The target is a bacterial DUF3221 domain-containing protein, or possibly one domain of it.

Target sequence: MKKWTSFILILIIALNLAGCSNRNVNRNLQNKPDITGTVLEVQDNSILLEINKEGYPDGTRCKVSLNEKNRDNYAEVSVGDEVVVYYDGKIAESDPLQINTVYGITLKNSVD

The starting design is a 73-residue minibinder: GPPFYLELAEDGYYKRYRDDNGNIIREKIEDIEEIEEYRKALLEVRKNPEYRDKYNKVKNEEDIKALVEEILA

Computed backbone of the complex, before any changes:
Amino acid sequence: MKKWTSFILILIIALNLAGCSNRNVNRNLQNKPDITGTVLEVQDNSILLEINKEGYPDGTRCKVSLNEKNRDNYAEVSVGDEVVVYYDGKIAESDPLQINTVYGITLKNSVD
Amino acid sequence: GPPFYLELAEDGYYKRYRDDNGNIIREKIEDIEEIEEYRKALLEVRKNPEYRDKYNKVKNEEDIKALVEEILA
Repeated sequence: MKKWTSFILILIIALNLAGCSNRNVNRNLQNKPDITGTVLEVQDNSILLEINKEGYPDGTRCKVSLNEKNRDNYAEVSVGDEVVVYYDGKIAESDPLQINTVYGITLKNSVD
Repeated sequence: GPPFYLELAEDGYYKRYRDDNGNIIREKIEDIEEIEEYRKALLEVRKNPEYRDKYNKVKNEEDIKALVEEILA
């Protein structure tokens, strides 16, 4: 028995792509500390940023962990994207820097 | 001994290391002058590959204090 109902499901999914699902997640993050940076590398469980933060020289690298429980709040990112990372306000002063508890990641052009 | 590093948080600056039992210990730095010295030195570490190499070898508080003294001399 063939399942041609899959064509209808695909069409419904395509019609729903007009929504920007990640924008609503950003509003839940407004009270969290954040940091801005450019993506240098993308790994399975982390991204490496070149950050822009007062107190750190331009070009400072920061490893940002991708926590499993918060994955739905992370925009898909590529090398070269500018992003905003919402985190717990703690930075390990290692080299690279580390942010280990991440609540959300947005593309900078998506911030209201 | 456990690895040692400095941690910036919203409520202050911490020394963070692992004790002999494997527990993470965070000790808040209360001395504002000490915090300012660490932050000044870390800026130089991030600009200077030689200091970055030395910083990566820090294992305890004695190591970091010696490096800070060298950088700020």

The binder lays its first strand along a target loop, with backbone hydrogen bonds from Leu6, Leu8 and Glu10 to the target's Glu93, Ile91 and Gly89, respectively. From the first helix, Arg39 and Arg46 form salt bridges with that same Glu93. From the second, Arg52 pairs with target Asp95.

All structures here are computed, and every effect on binding is a judgement drawn from how a structure prediction model rates the interface. Each trial makes replacements in the binder and is compared with the parent, the best design so far.

## Trial 1: Positions 6, 10 and 46

What happens with Leu6Ile, Glu10Asp and Arg46Gln together?

Prediction: Binding is weaker, and the variant finds no reliable pose. In the parent, Leu6 and Glu10 pair with the target's backbone, while Arg46 rests on target Tyr56 and bridges to Glu93. Glutamine has no charge to sustain that salt bridge, though any of the three replacements could be responsible.

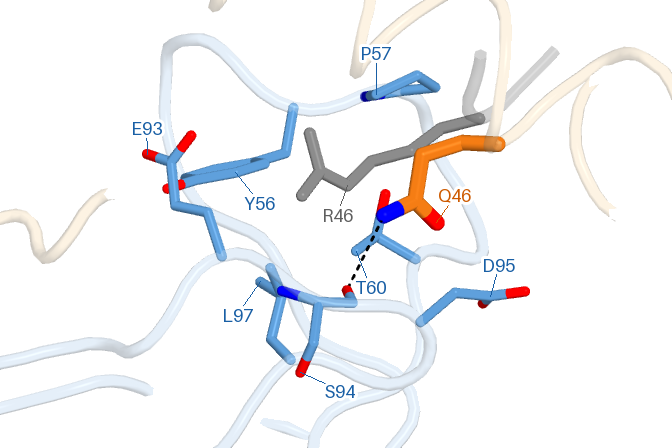
Arg46Gln near target Tyr56, Glu93 and Asp95, with the old side chain gray, the new one orange and target residues blue. Each close-up shows one of several predicted models, with close polar atoms joined by dashes; the text counts only contacts that most of the models share.

## Trial 2: Positions 10, 43 and 52

How does the binder fare with Glu10Asp, Leu43Ile and Arg52Tyr?

Prediction: The modelled interaction gets weaker, and the docking becomes uncertain. Glu10 lies against the target's Pro33 and Gly89, and Leu43 against its Pro57. Tyrosine removes Arg52's like-charge encounter with target Arg61, but also its salt bridge to Asp95. These effects cannot be separated.

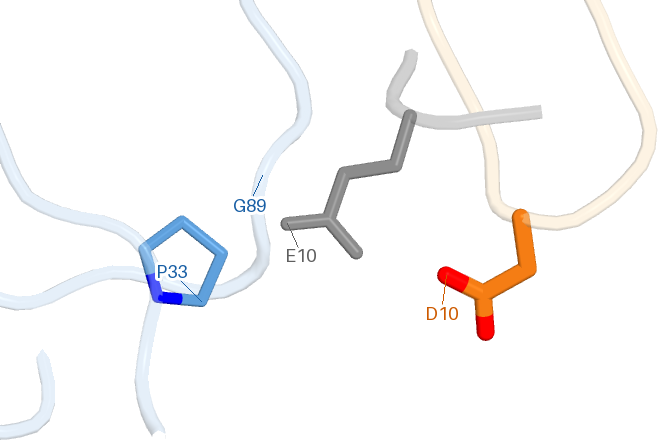
Glu10Asp by target Pro33 and Gly89, with the variant laid onto the parent's pose.

## Trial 3: Positions 10, 42 and 46

What follows from Glu10Asp, Leu42Ile and Arg46Lys, which all preserve charge?

Prediction: Affinity is computed to fall, with no dependable placement. The parent's Leu42 and Arg46 both meet target Glu93, and lysine offers fewer hydrogen-bond donors than arginine. Glu10Asp is common to all three trials so far, making the shortened loop residue a suspect, though an unproven one.

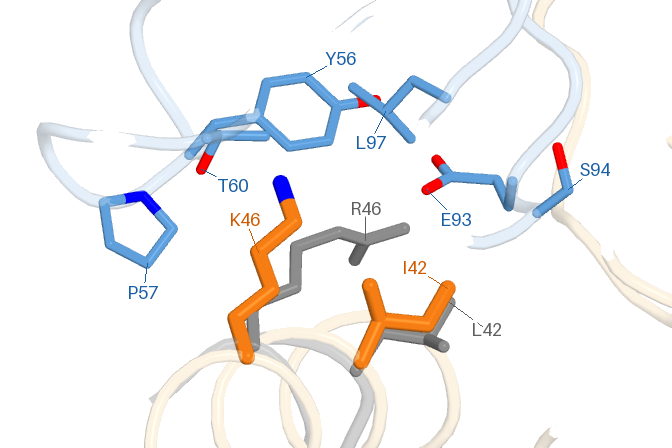
Arg46Lys and Leu42Ile near target Tyr56, Glu93 and Ser94, overlaid on the parent's pose.

## Trial 4: Position 9

What does Ala9Lys do in the first strand?

Prediction: Binding is essentially unchanged, so the parent stays. Ala9 only grazes the target's Gly89 and Lys90, and lysine makes no lasting contact. The pose shifts: binder Pro2 and Tyr5 reach target Ser94, while Leu8 loses its backbone bond to Ile91 and Glu7 and Glu10 each lose a contact. Gains and losses appear to cancel.

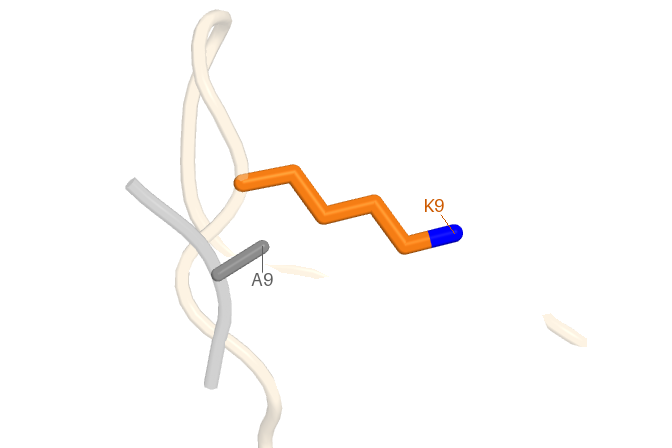
Ala9Lys, with the old binder laid onto the new pose and no target residue close enough to draw.

## Trial 5: Position 6

What is the effect of Leu6Phe, in the same strand?

Prediction: The replacement is expected to stabilize the complex, and it is carried forward. Like leucine, phenylalanine bonds to the backbone of target Glu93 and packs against that residue, while binder Tyr55 loses touch with Ser94. The ring may seat the strand more firmly, but the contacts do not explain the gain.

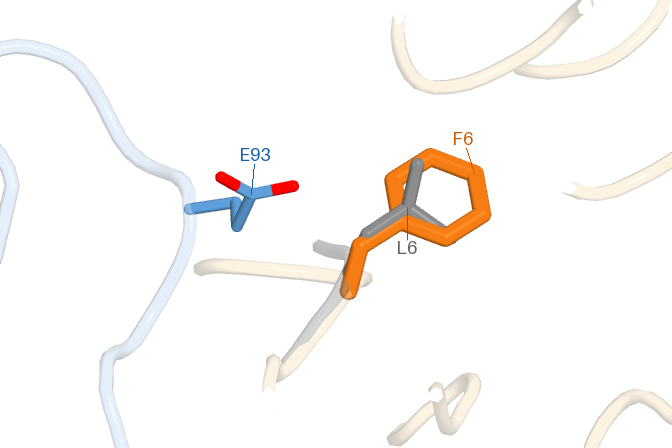
Leu6Phe beside target Glu93.

## Trial 6: Positions 36 and 52

Where do Glu36Lys and Arg52Ser, one in each of the first two helices, take the design?

Prediction: Computed affinity rises, and both join the parent. Position 36 has no regular target contact either way. Ser52 exchanges arginine's salt bridge with target Asp95 for a hydrogen bond. Binder Val45 now meets Asp95, and Arg46 gains contacts with Leu97 and the Glu93 backbone. A small side chain may let the helices settle closer, although Lys36 could also contribute.

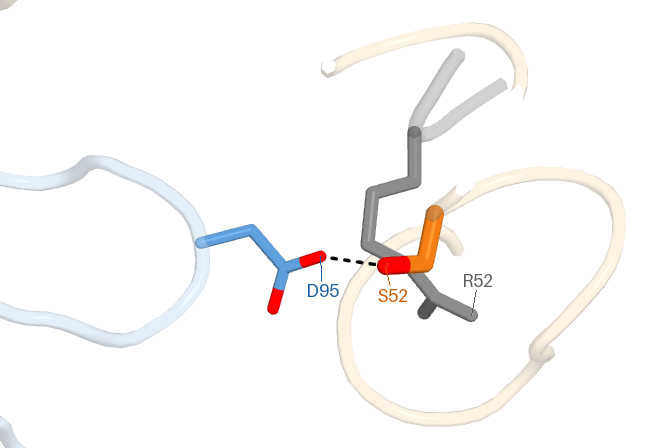
Arg52Ser beside target Asp95.

## Trial 7: Positions 7, 45 and 56

What comes of combining Glu7Gln, Val45Lys and Asn56Gln?

Prediction: Binding is much weaker, and no trustworthy pose emerges. The parent's Glu7 lies against target Lys90, while its Val45 packs on Asp95 and its Asn56 hydrogen-bonds to that aspartate. Neutralizing the glutamate may cost an attraction, or two longer side chains may crowd Asp95.

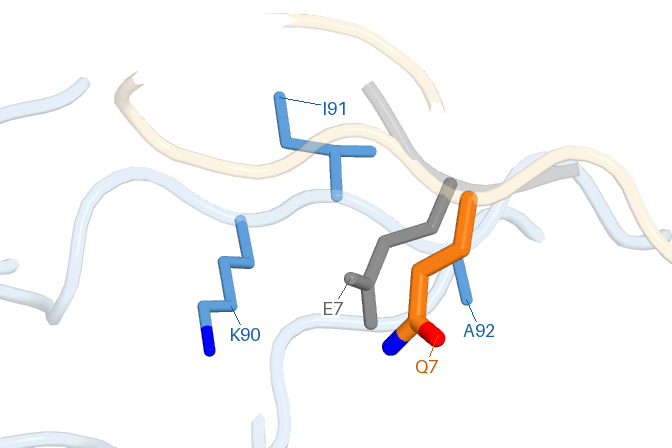
Glu7Gln near target Lys90, Ile91 and Ala92, superimposed on the parent's pose.

## Trial 8: Positions 5 and 55

How do the aromatic replacements Tyr5His and Tyr55Trp compare with the parent?

Prediction: The variant is far inferior by the score. His5 touches target Ala92, where this parent's Tyr5 has no steady contact. Trp55, however, gives up tyrosine's packing on Ser94 and Asp95, and binder Arg46 loses its bond to the Glu93 backbone. New packing from Arg39 and Leu42 does not compensate. Tryptophan may be too bulky, but it is not tested alone.

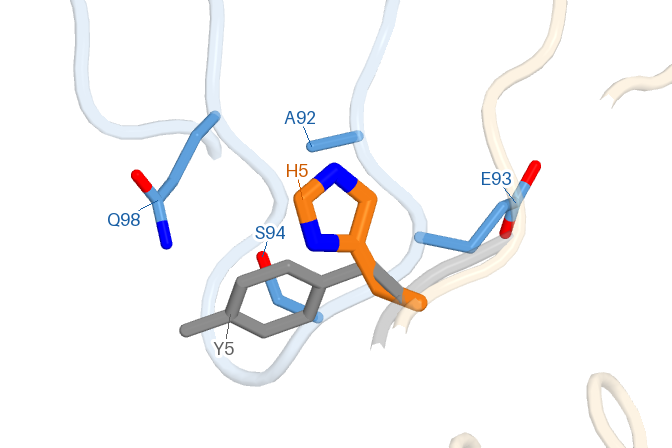
Tyr5His near target Ala92, Glu93, Ser94 and Gln98.

## Trial 9: Positions 9 and 61

What about Ala9Gly in the first strand with Glu61Leu in the third helix?

Prediction: The pair is expected to destabilize the complex greatly, leaving its arrangement uncertain. Ala9 merely brushes target Gly89 and Lys90, and Glu61 makes no stable contact, so lost contacts explain little. Glycine may loosen the strand, or leucine may disturb the binder's fold.

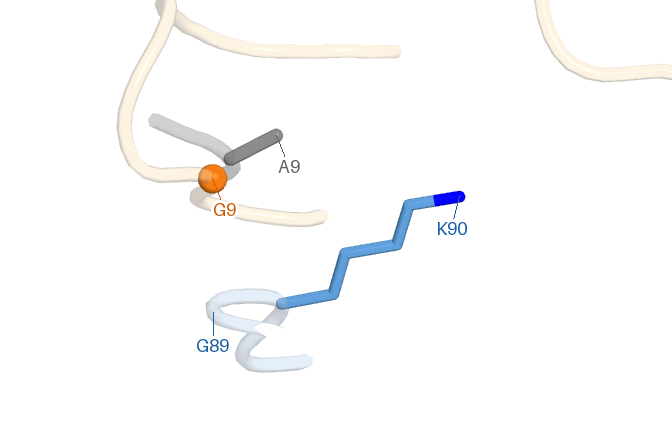
Ala9Gly near target Gly89 and Lys90.

## Trial 10: Position 42

How does the first helix respond to Leu42His?

Prediction: The modelled interaction gets much weaker. Leucine only skims target Glu93 and Ser94, and histidine skims Glu93 alone. Although other packing appears, binder Arg46 loses its bond to the Ser94 backbone and Tyr55 leaves Asp95. Leu42 probably helps position its neighbours in a way a polar ring cannot.

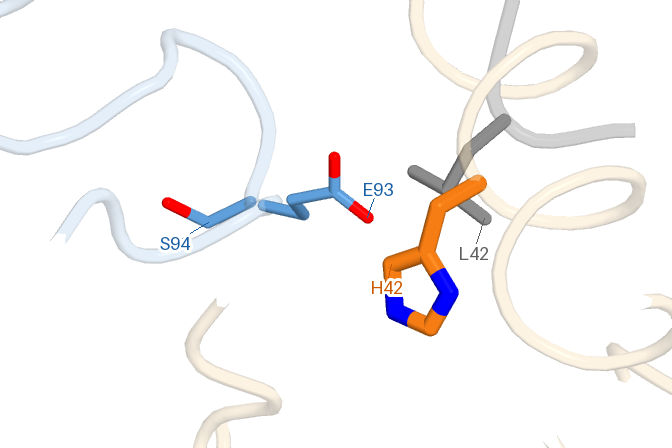
Leu42His near target Glu93 and Ser94.

## Trial 11: Position 8

What difference does Leu8Val make in the first strand?

Prediction: Affinity holds about level, and the parent is retained. Valine keeps the backbone bond to target Ile91 and packs against Glu93 in place of Tyr56. Valine suits strands, and the backbone pairing seems to matter more than which residue the side chain touches.

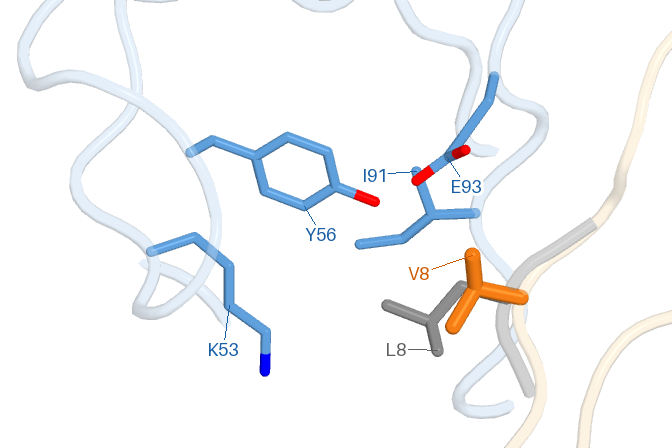
Leu8Val among target Lys53, Tyr56, Ile91 and Glu93.

## Trial 12: Positions 8, 56 and 60

What results from Leu8Pro, Asn56Ser and Asn60Ser?

Prediction: Computed affinity falls sharply, with no convincing pose. Proline lacks the amide hydrogen used in strand pairing, so it plausibly disrupts the link between Leu8 and target Ile91. The binder's Asn56 bond to Asp95 is also at risk, whereas Asn60, in a loop, has no steady contact to lose.

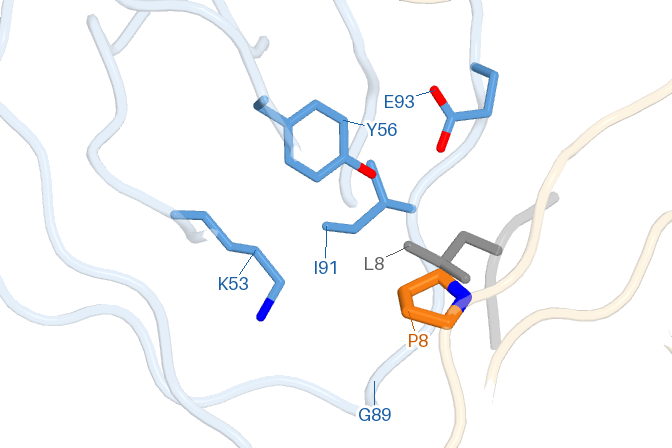
Leu8Pro near target Tyr56, Gly89, Ile91 and Glu93.

## Trial 13: Position 52

What does Ser52Asn do in the second helix?

Prediction: Binding is far weaker. Serine's hydrogen bond to target Asp95 disappears, and asparagine makes no persistent contact. Binder Arg46 also parts from Leu97, and Tyr55 from Ser94. The larger amide may unsettle how both helices meet the loop.

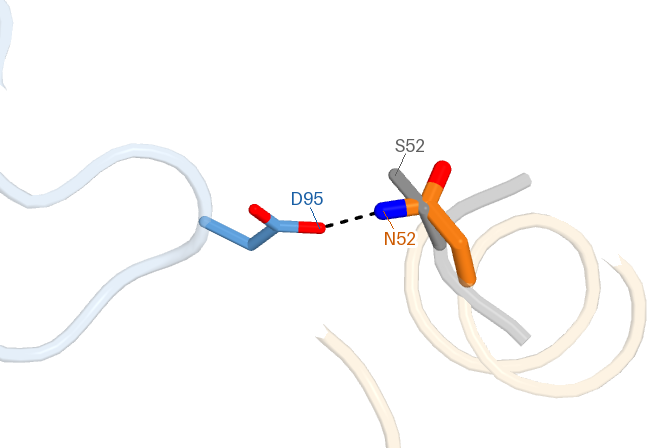
Ser52Asn near target Asp95.

## Trial 14: Position 46

What is the outcome of Arg46Asp in the first helix?

Prediction: The replacement is computed to destabilize the complex severely, and no reliable pose remains. Arg46 bonds to the backbone of target Glu93 and Ser94 and lies against Asp95 and Leu97. Aspartate is short, cannot donate those bonds, and is probably repelled by the two acidic residues.

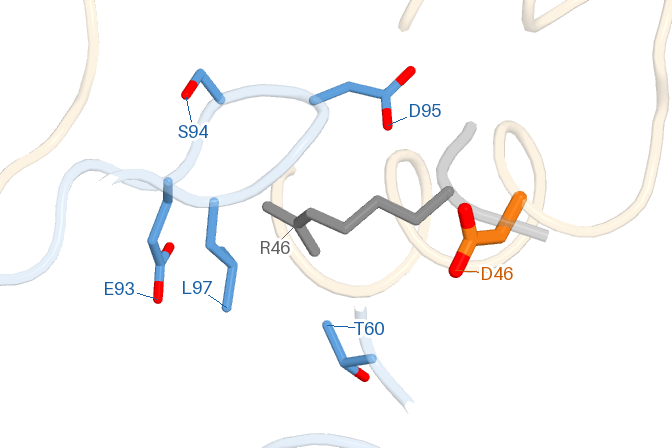
Arg46Asp near target Glu93, Ser94, Asp95 and Leu97, placed on the parent's pose.

## Trial 15: Positions 15, 48 and 64

What do Lys15Phe, Asn48His and Ile64Phe do, in the second strand, a loop and the third helix?

Prediction: The variant is superior by the score and becomes the parent. None of these positions steadily touches the target before or after. Binder Tyr13 gains a hydrogen bond to target Glu93, and both Tyr13 and Arg39 pack against it. Meanwhile Leu8 leaves Tyr56, and Arg46 releases the Glu93 backbone. The benefit seems indirect, perhaps through the binder's own packing, and no single replacement can be credited.

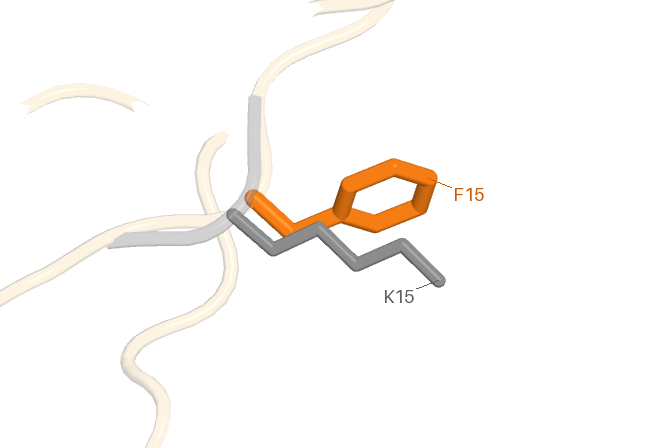
Lys15Phe, with no target residue near enough to be drawn.

## Trial 16: Position 52

How does Ser52Asn behave in this new parent?

Prediction: The modelled interaction gets weaker, though less dramatically than in trial 13. This time asparagine keeps the hydrogen bond to target Asp95 and packs against it too. The contacts do not account for the decline, but serine is preferred in both settings.

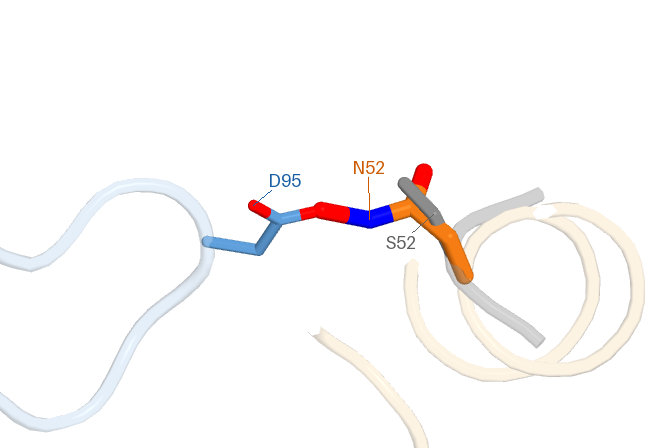
Ser52Asn beside target Asp95.

## Trial 17: Positions 7 and 9

What happens when the first strand receives Glu7Leu and Ala9Val?

Prediction: Expected affinity falls steeply, and the binder has no well-defined placement. Leucine removes the negative charge beside target Lys90, and valine adds branching where alanine grazes Gly89 and Lys90. Trial 7 also neutralizes Glu7, which suggests the charge matters, though neither trial isolates it.

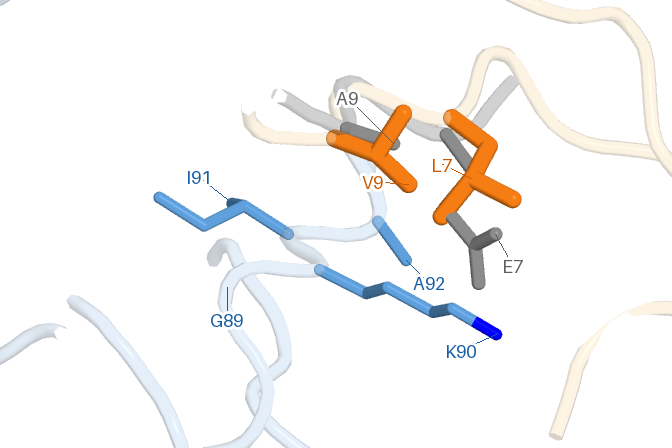
Glu7Leu and Ala9Val near target Gly89, Lys90, Ile91 and Ala92.

## The final design

The best design comes from trial 15 and carries Leu6Phe, Lys15Phe, Glu36Lys, Asn48His, Arg52Ser and Ile64Phe. Its predicted binding is far stronger than the starting design's, and its interface is modelled with confidence.

Final sequence: GPPFYFELAEDGYYFRYRDDNGNIIREKIEDIEEIKEYRKALLEVRKHPEYSDKYNKVKNEEDFKALVEEILA

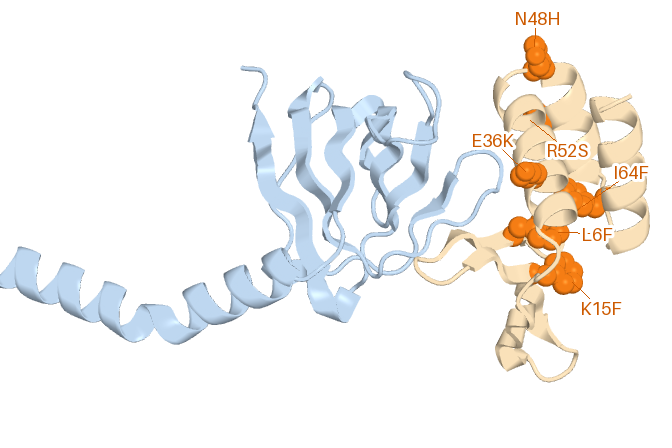
The whole final complex, with the target pale blue, the binder pale orange and side chains that differ from the start as orange spheres.

The predictions favor a binder strand paired with the backbone of target Ile91 and Glu93. That means phenylalanine at binder position 6, leucine or valine at 8, and probably glutamate at 7, facing target Lys90. Around the target's Glu93 to Leu97, they favor hydrogen-bond donors: Tyr13 and the positive Arg39 for Glu93, the long Arg46 for the Ser94 backbone, and the small Ser52 for Asp95. Binder Leu43 and Tyr55 add packing on target Pro57 and Ser94, with Leu42 apparently in support.

The clearest things to avoid are aspartate at 46, histidine at 42 and asparagine at 52. Proline at 8, glycine or valine at 9, aspartate at 10 and tryptophan at 55 are also disfavored, though only on the evidence of combined replacements.